# Reading an antibody interface through its substitutions

The target is a bacterial transcriptional activator domain-containing protein from a Chloroflexota bacterium.

Target sequence: MDSNDPRADPVVVDLIELAGLWVAAGEWQALGRTLERLDEQLTRRFAADEGFARRFRELNRLASGGGSPEEIRRTYRRAVVG

Starting antibody Fv, with each chain numbered sequentially: VH: DVQLQESGPSLVKPSQTLSLTCSVTGDSVSSRIWSWIRKFPGNRLEYMGFVLDDDAIFYNPSLKSRISITRDTSKNQYYLDLNSVTTEDTATYYCANWSMDYWGQGTLVTVSA VL: DIVLTQSPATLSVTPGNSVSLSCRASQSVGDLLHWYQQKSHESPRLLIKYISGLESGIPSRFSGSGSGTDFTLSINSVETEDFGMYFCQQVPTLPPTFGGGTKLEIK

All structures and effects on binding described here are computed predictions, not laboratory measurements.

## CDR-H2 and the target's arginines

The first mutant has glutamate in place of VH Asp55, which forms a salt bridge with target Arg33, and lysine in place of VL Leu32, which grazes target Glu17. Predicted affinity is essentially unchanged, so the starting sequence remains the working design. Glu55 keeps the bridge and Lys32 adds one to Glu17, but VL Leu94 loses contact with target Trp22, perhaps offsetting the gain.

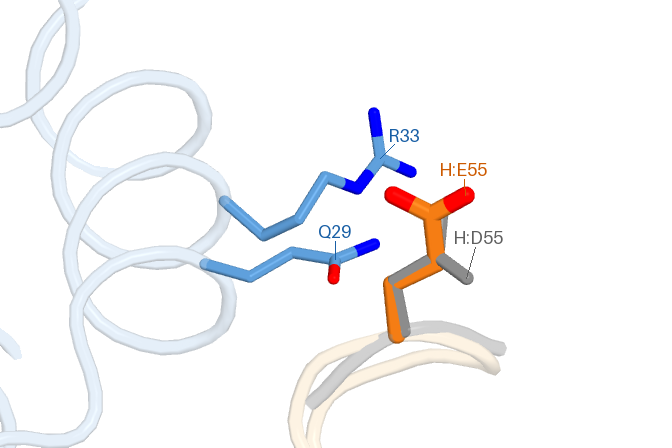
Glutamate in place of VH Asp55 near target Gln29 and Arg33, with the old side chain gray, the new one orange and target residues blue. Each close-up shows one of several predicted models, with close polar atoms joined by dashes; some don't hold up in repeat predictions, and the text doesn't count them.

Next comes tyrosine in place of VH Asp53, a salt-bridge partner of target Arg37. This is expected to reduce affinity and is dropped. The ring rests against Arg37 but cannot balance its charge. VH Asp55 also loses its bridge and VH Leu52 some packing, which probably outweighs a new bridge from VH Arg32 to target Asp14.

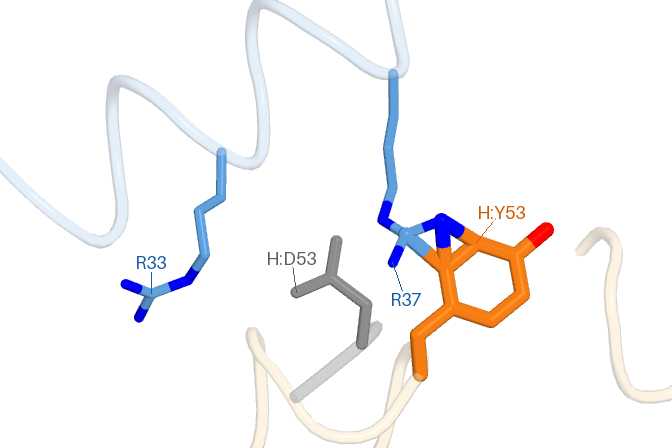
Tyrosine in place of VH Asp53, with target Arg33 and Arg37.

VH Ala56 only brushes target Arg33 and Thr34. Isoleucine in its place is expected to enhance affinity and joins the working design. The larger side chain lies against Arg33, plausibly filling space that a methyl group leaves open, although VH Leu52 stops packing against Thr34.

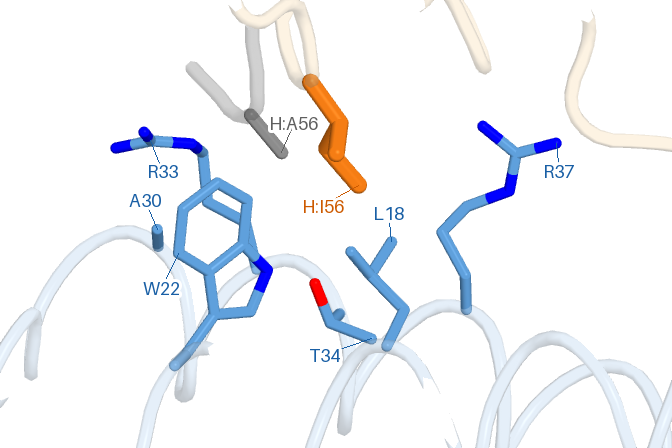
Isoleucine in place of VH Ala56, among target residues including Arg33, Thr34 and Arg37.

## CDR-L3 and target Leu21

This mutant has alanine in place of VL Thr93 and phenylalanine in place of VL Pro96, two residues without consistent target contact. The pair is expected to enhance affinity, and both are carried forward. Phe96 settles against target Leu21, which Ala93 just reaches. VH Arg32 also gains contact with target Pro10, and VH Asp55 a salt bridge to target Arg37. Covering the hydrophobic leucine is a likely benefit, though neither substitution is tested alone.

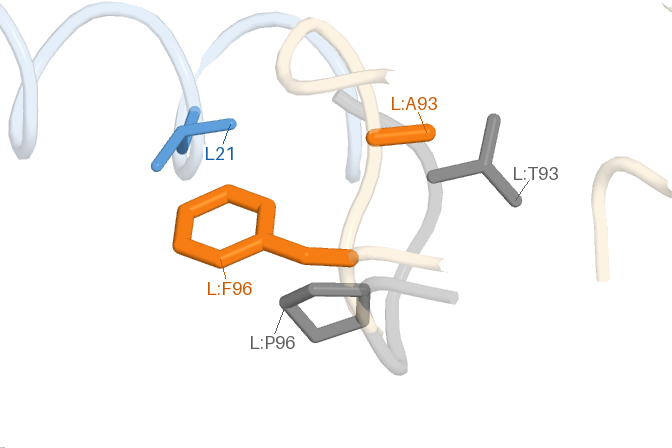
Phenylalanine in place of VL Pro96 and alanine in place of VL Thr93, beside target Leu21.

## The VH loops across the target's helices

VH Ile56 now nestles against target Arg33, Thr34 and Arg37. With threonine in its place, predicted affinity falls sharply, so isoleucine stays. Thr56 makes no lasting contact, and the bridge from VH Asp55 to Arg37 disappears. A smaller, more polar residue seems a poor match for the arginines' hydrocarbon stems.

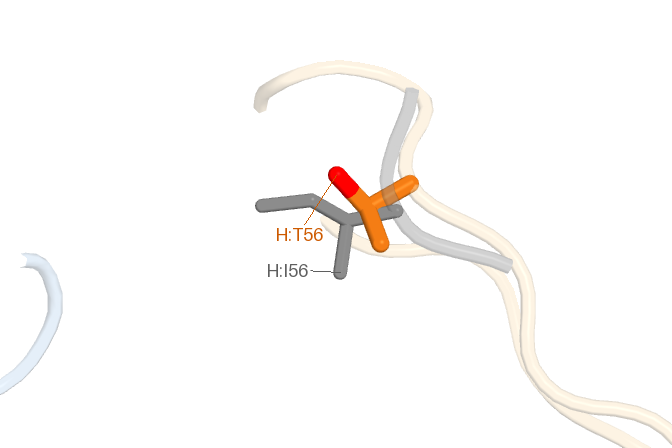
Threonine in place of VH Ile56, with the old binder laid onto the new pose and no target residue near enough to draw.

Another mutant puts tryptophan in place of VH Phe50, which contacts target Leu18 and Trp22, and glutamate in place of VH Asp55, which has a backbone hydrogen bond with target Arg33 and bridges to Arg37. The combination is expected to reduce affinity greatly and is discarded. Trp50 keeps the packing and Glu55 the bridge, but the hydrogen bond goes. So do the VH Arg32 bridge to target Asp14, VH Ile56 packing against Arg37, and the VH Trp98 hydrogen bond to target Glu17. Added bulk at either site may shift the whole interface.

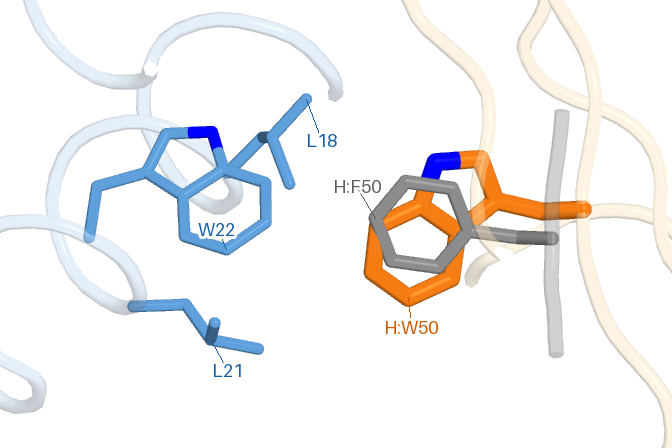
Tryptophan in place of VH Phe50, with target Leu18, Leu21 and Trp22.

Three substitutions come together: lysine in place of VH Arg32, phenylalanine in place of VH Ile56, and asparagine in place of VL Tyr50. On the target, the arginine touches Pro10 and Val11 and bridges to Asp14, the isoleucine meets Arg33, Thr34 and Arg37, and the tyrosine hydrogen-bonds to Glu17. Expected affinity drops steeply, and none is kept. The antibody cannot be placed reliably, so contacts cannot explain the loss.

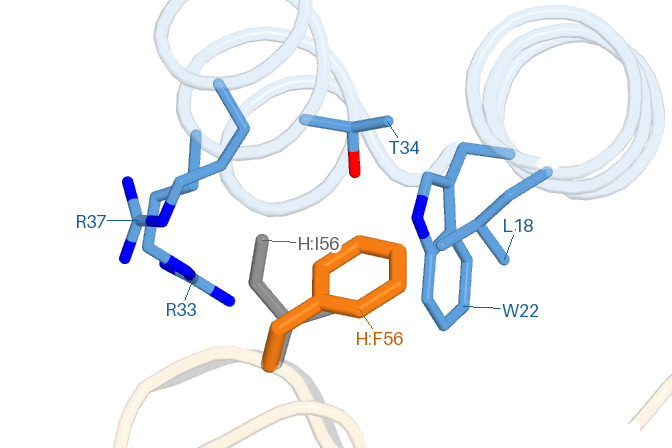
Phenylalanine in place of VH Ile56, laid onto the working design's pose near target Leu18, Trp22, Arg33, Thr34 and Arg37.

Asparagine in place of that same VH Arg32 is paired with asparagine in place of VH Trp98, which covers target Asp14, Leu18 and Leu21 and hydrogen-bonds to Glu17. A large reduction in affinity is predicted, and the working design stands. Again no dependable pose emerges. Shrinking two large side chains may remove too much contact surface, but their shares are unknown.

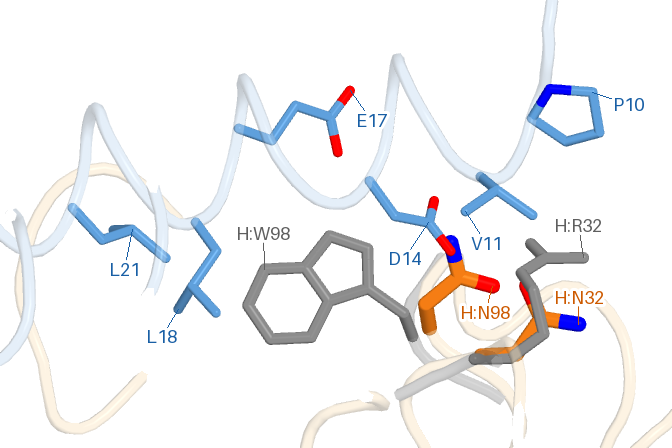
Asparagines in place of VH Trp98 and Arg32, laid onto the working design's pose beside target Pro10, Val11, Asp14, Glu17, Leu18 and Leu21.

VH Ile57 makes only glancing contact with target Trp22. Phenylalanine in its place leaves modelled affinity about level and is not adopted. The ring engages Trp22 no more closely, suggesting that this position is peripheral.

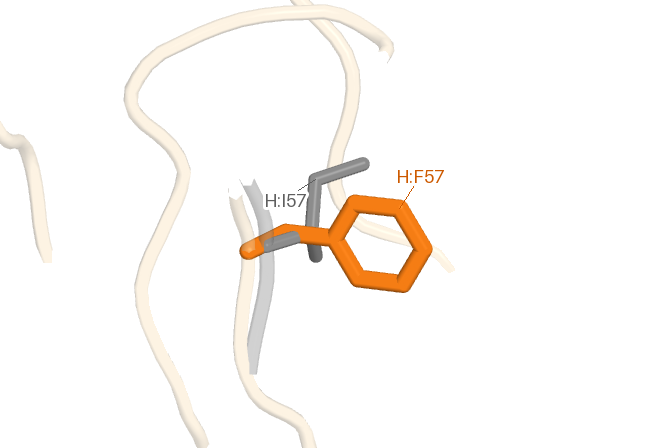
Phenylalanine in place of VH Ile57, with no target residue near enough to draw.

Leucine in place of VH Arg32, the partner of target Pro10, Val11 and Asp14, comes with isoleucine in place of VH Leu52, which skims target Leu15 and Arg37. This mutant is expected to reduce affinity and is set aside. Leu32 meets target Val11 and Gln41, while Ile52 lightly touches target Leu15 and Leu18. The lost Asp14 salt bridge may contribute, but so may the altered branching at position 52.

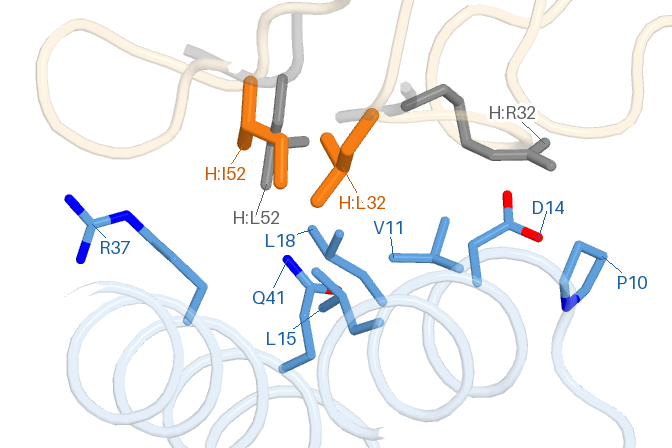
Leucine in place of VH Arg32 and isoleucine in place of VH Leu52, with target residues including Val11, Asp14, Leu15 and Gln41.

Phenylalanine in place of VH Trp98 changes the ring that lies over target Asp14, Leu18 and Leu21 and bonds to Glu17. Predicted affinity holds steady, and the working design is unchanged. Phe98 preserves the packing without the hydrogen bond, so packing appears to be this position's main contribution.

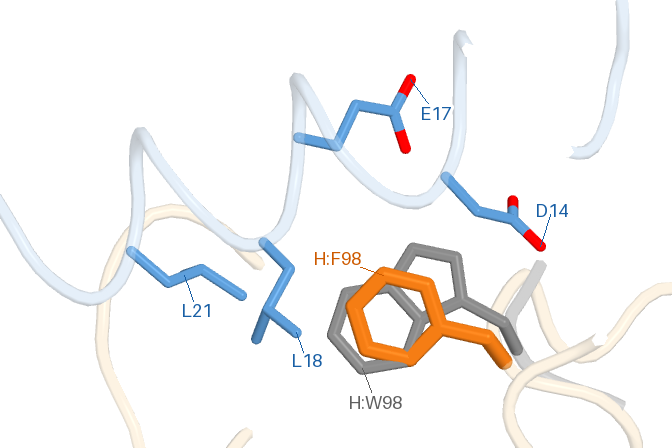
Phenylalanine in place of VH Trp98, with target Asp14, Glu17, Leu18 and Leu21.

## The CDR-H2 aspartates and CDR-L3

Arginine in place of VH Asp55 reverses a charge beside target Arg33 and Arg37, and serine in place of VL Val91 alters a faint contact with target Leu21. Little change in affinity is expected, and neither is retained. Ser91 remains marginal. Arg55 loses the Arg37 bridge and sits near a like charge, yet keeps the backbone hydrogen bond and packs against Arg33. New contacts from VH Ser30 and Leu52 to Arg37 may compensate.

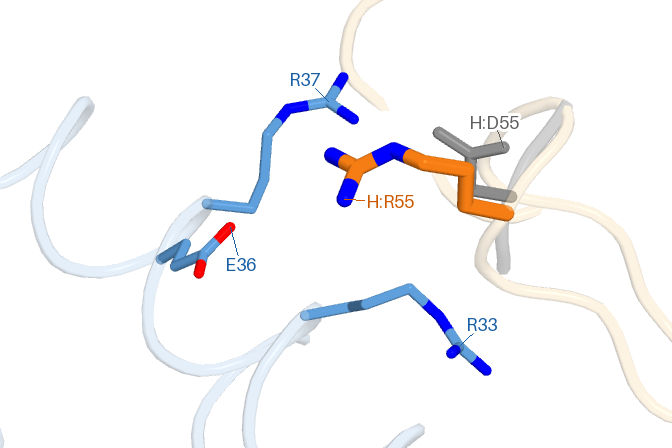
Arginine in place of VH Asp55, with target Arg33, Glu36 and Arg37.

The next mutant has glutamate in place of VH Asp53, which bridges to target Arg37, and methionine in place of VL Leu94, which rests on target Leu21 and Trp22. Computed affinity declines, so both are left behind. Each new residue keeps its predecessor's partners, but VH Asp55 switches its bridge from Arg37 to target Arg33, and VH Ile56 loses Arg37. Even conservative substitutions may unsettle their neighbours.

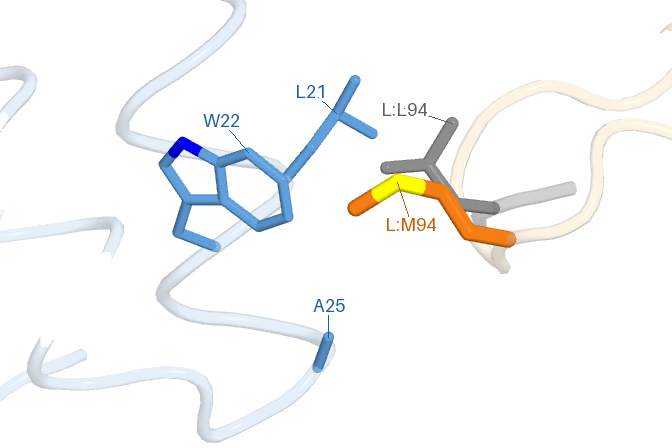
Methionine in place of VL Leu94, with target Leu21, Trp22 and Ala25.

## Around target Val11, Asp14 and Glu17

Isoleucine in place of VH Ser31 is combined with phenylalanine in place of VH Trp98 and lysine in place of VL Leu32. The serine grazes target Val11, the tryptophan contacts target Asp14, Glu17, Leu18 and Leu21, and the leucine now has no stable partner. Together they are expected to enhance affinity, and all three enter the working design. Ile31 still only grazes Val11, Phe98 keeps the packing without the Glu17 bond, and Lys32 finds no steady contact. These contacts do not explain the gain, and no single substitution can claim it.

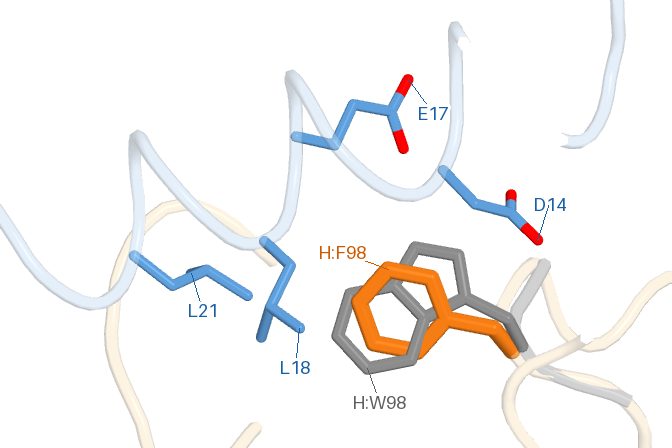
Phenylalanine in place of VH Trp98 in the triple mutant, with target Asp14, Glu17, Leu18 and Leu21.

Threonine in place of VH Arg32, still against target Pro10, Val11 and Asp14, accompanies methionine in place of VH Ile57, at the edge of target Trp22. Affinity is predicted to be similar, and the pair is not kept. Thr32 holds only Val11 and Met57 stays peripheral, while VH Ser30 picks up Pro10. The Asp14 salt bridge thus seems dispensable in this setting.

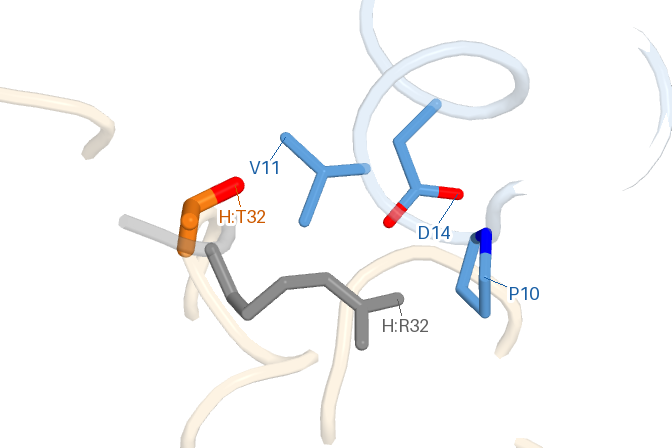
Threonine in place of VH Arg32, with target Pro10, Val11 and Asp14.

Leucine goes in place of VH Phe98, which covers target Asp14, Leu18 and Leu21, and phenylalanine in place of VL Tyr50, which hydrogen-bonds to target Glu17. The pair is expected to reduce affinity and is rejected. Leu98 scarcely reaches Asp14, and VL Phe50 loses Glu17, which bonds to VH Ser99 instead. Lost aromatic packing at position 98 is a plausible cause, though it is not isolated.

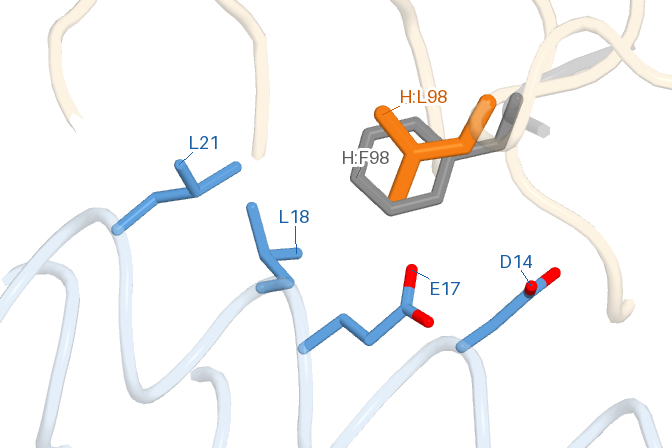
Leucine in place of VH Phe98, with target Asp14, Glu17, Leu18 and Leu21.

VH Ile33 sits against target Asp14 and Leu18. Asparagine in its place lowers predicted affinity, so isoleucine remains. Asn33 keeps only a slight touch on Leu18, probably because a polar amide covers a leucine poorly.

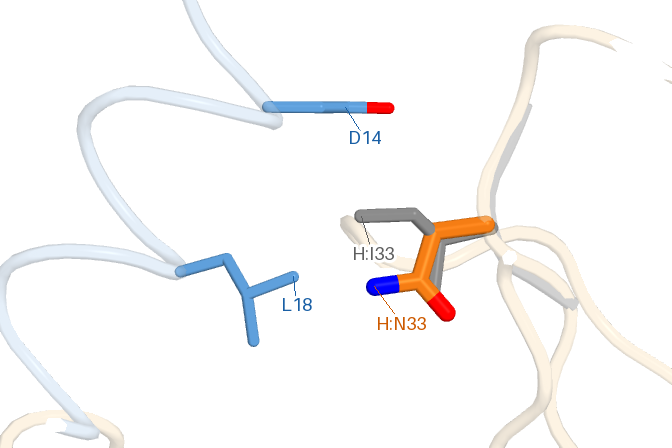
Asparagine in place of VH Ile33, with target Asp14 and Leu18.

Asparagine in place of VL Tyr50, the hydrogen-bond partner of target Glu17, now appears alone. No appreciable change in affinity is expected, and tyrosine stays. Asn50 makes no regular contact, so the bond seems to add little. This suggests that the earlier losses involving VL Tyr50 owe more to the accompanying VH substitutions.

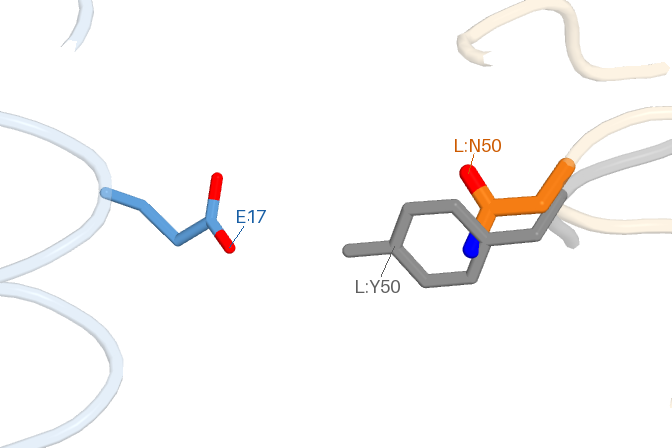
Asparagine in place of VL Tyr50, with target Glu17.

## The whole interface

The best design carries VH Ile31, Ile56 and Phe98 with VL Lys32, Ala93 and Phe96. Its interface is confidently modelled, and the substitutions together are expected to enhance affinity greatly over the start.

Its sequence: VH: DVQLQESGPSLVKPSQTLSLTCSVTGDSVSIRIWSWIRKFPGNRLEYMGFVLDDDIIFYNPSLKSRISITRDTSKNQYYLDLNSVTTEDTATYYCANFSMDYWGQGTLVTVSA VL: DIVLTQSPATLSVTPGNSVSLSCRASQSVGDKLHWYQQKSHESPRLLIKYISGLESGIPSRFSGSGSGTDFTLSINSVETEDFGMYFCQQVPALPFTFGGGTKLEIK

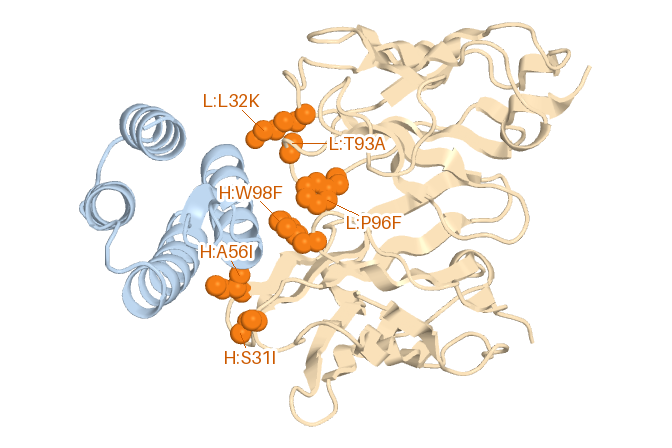
The final complex, with the target pale blue, the binder pale orange and side chains that differ from the start as orange spheres.

The predictions favor hydrophobic cover for target Leu18, Leu21 and Trp22. That means an aromatic ring at VH 98 and a nonpolar residue such as isoleucine at VH 33, supported by VH Phe50, VL Leu94 and VL Phe96. Around target Arg33 and Arg37, they favor isoleucine at VH 56 for packing and aspartate at VH 53 for charge pairing.

Other polar contacts look more negotiable: the salt bridges of VH Arg32 and Asp55 and the hydrogen bonds to target Glu17 can each be lost in some mutant with little predicted cost. VH 57 tolerates other hydrophobic residues without gain.

The predictions argue against small polar residues at VH 33 and 56 and against tyrosine at VH 53. With less certainty, because these come only in combinations, they also disfavor a nonaromatic residue at VH 98, tryptophan at VH 50, and longer side chains at VH 53 and VL 94.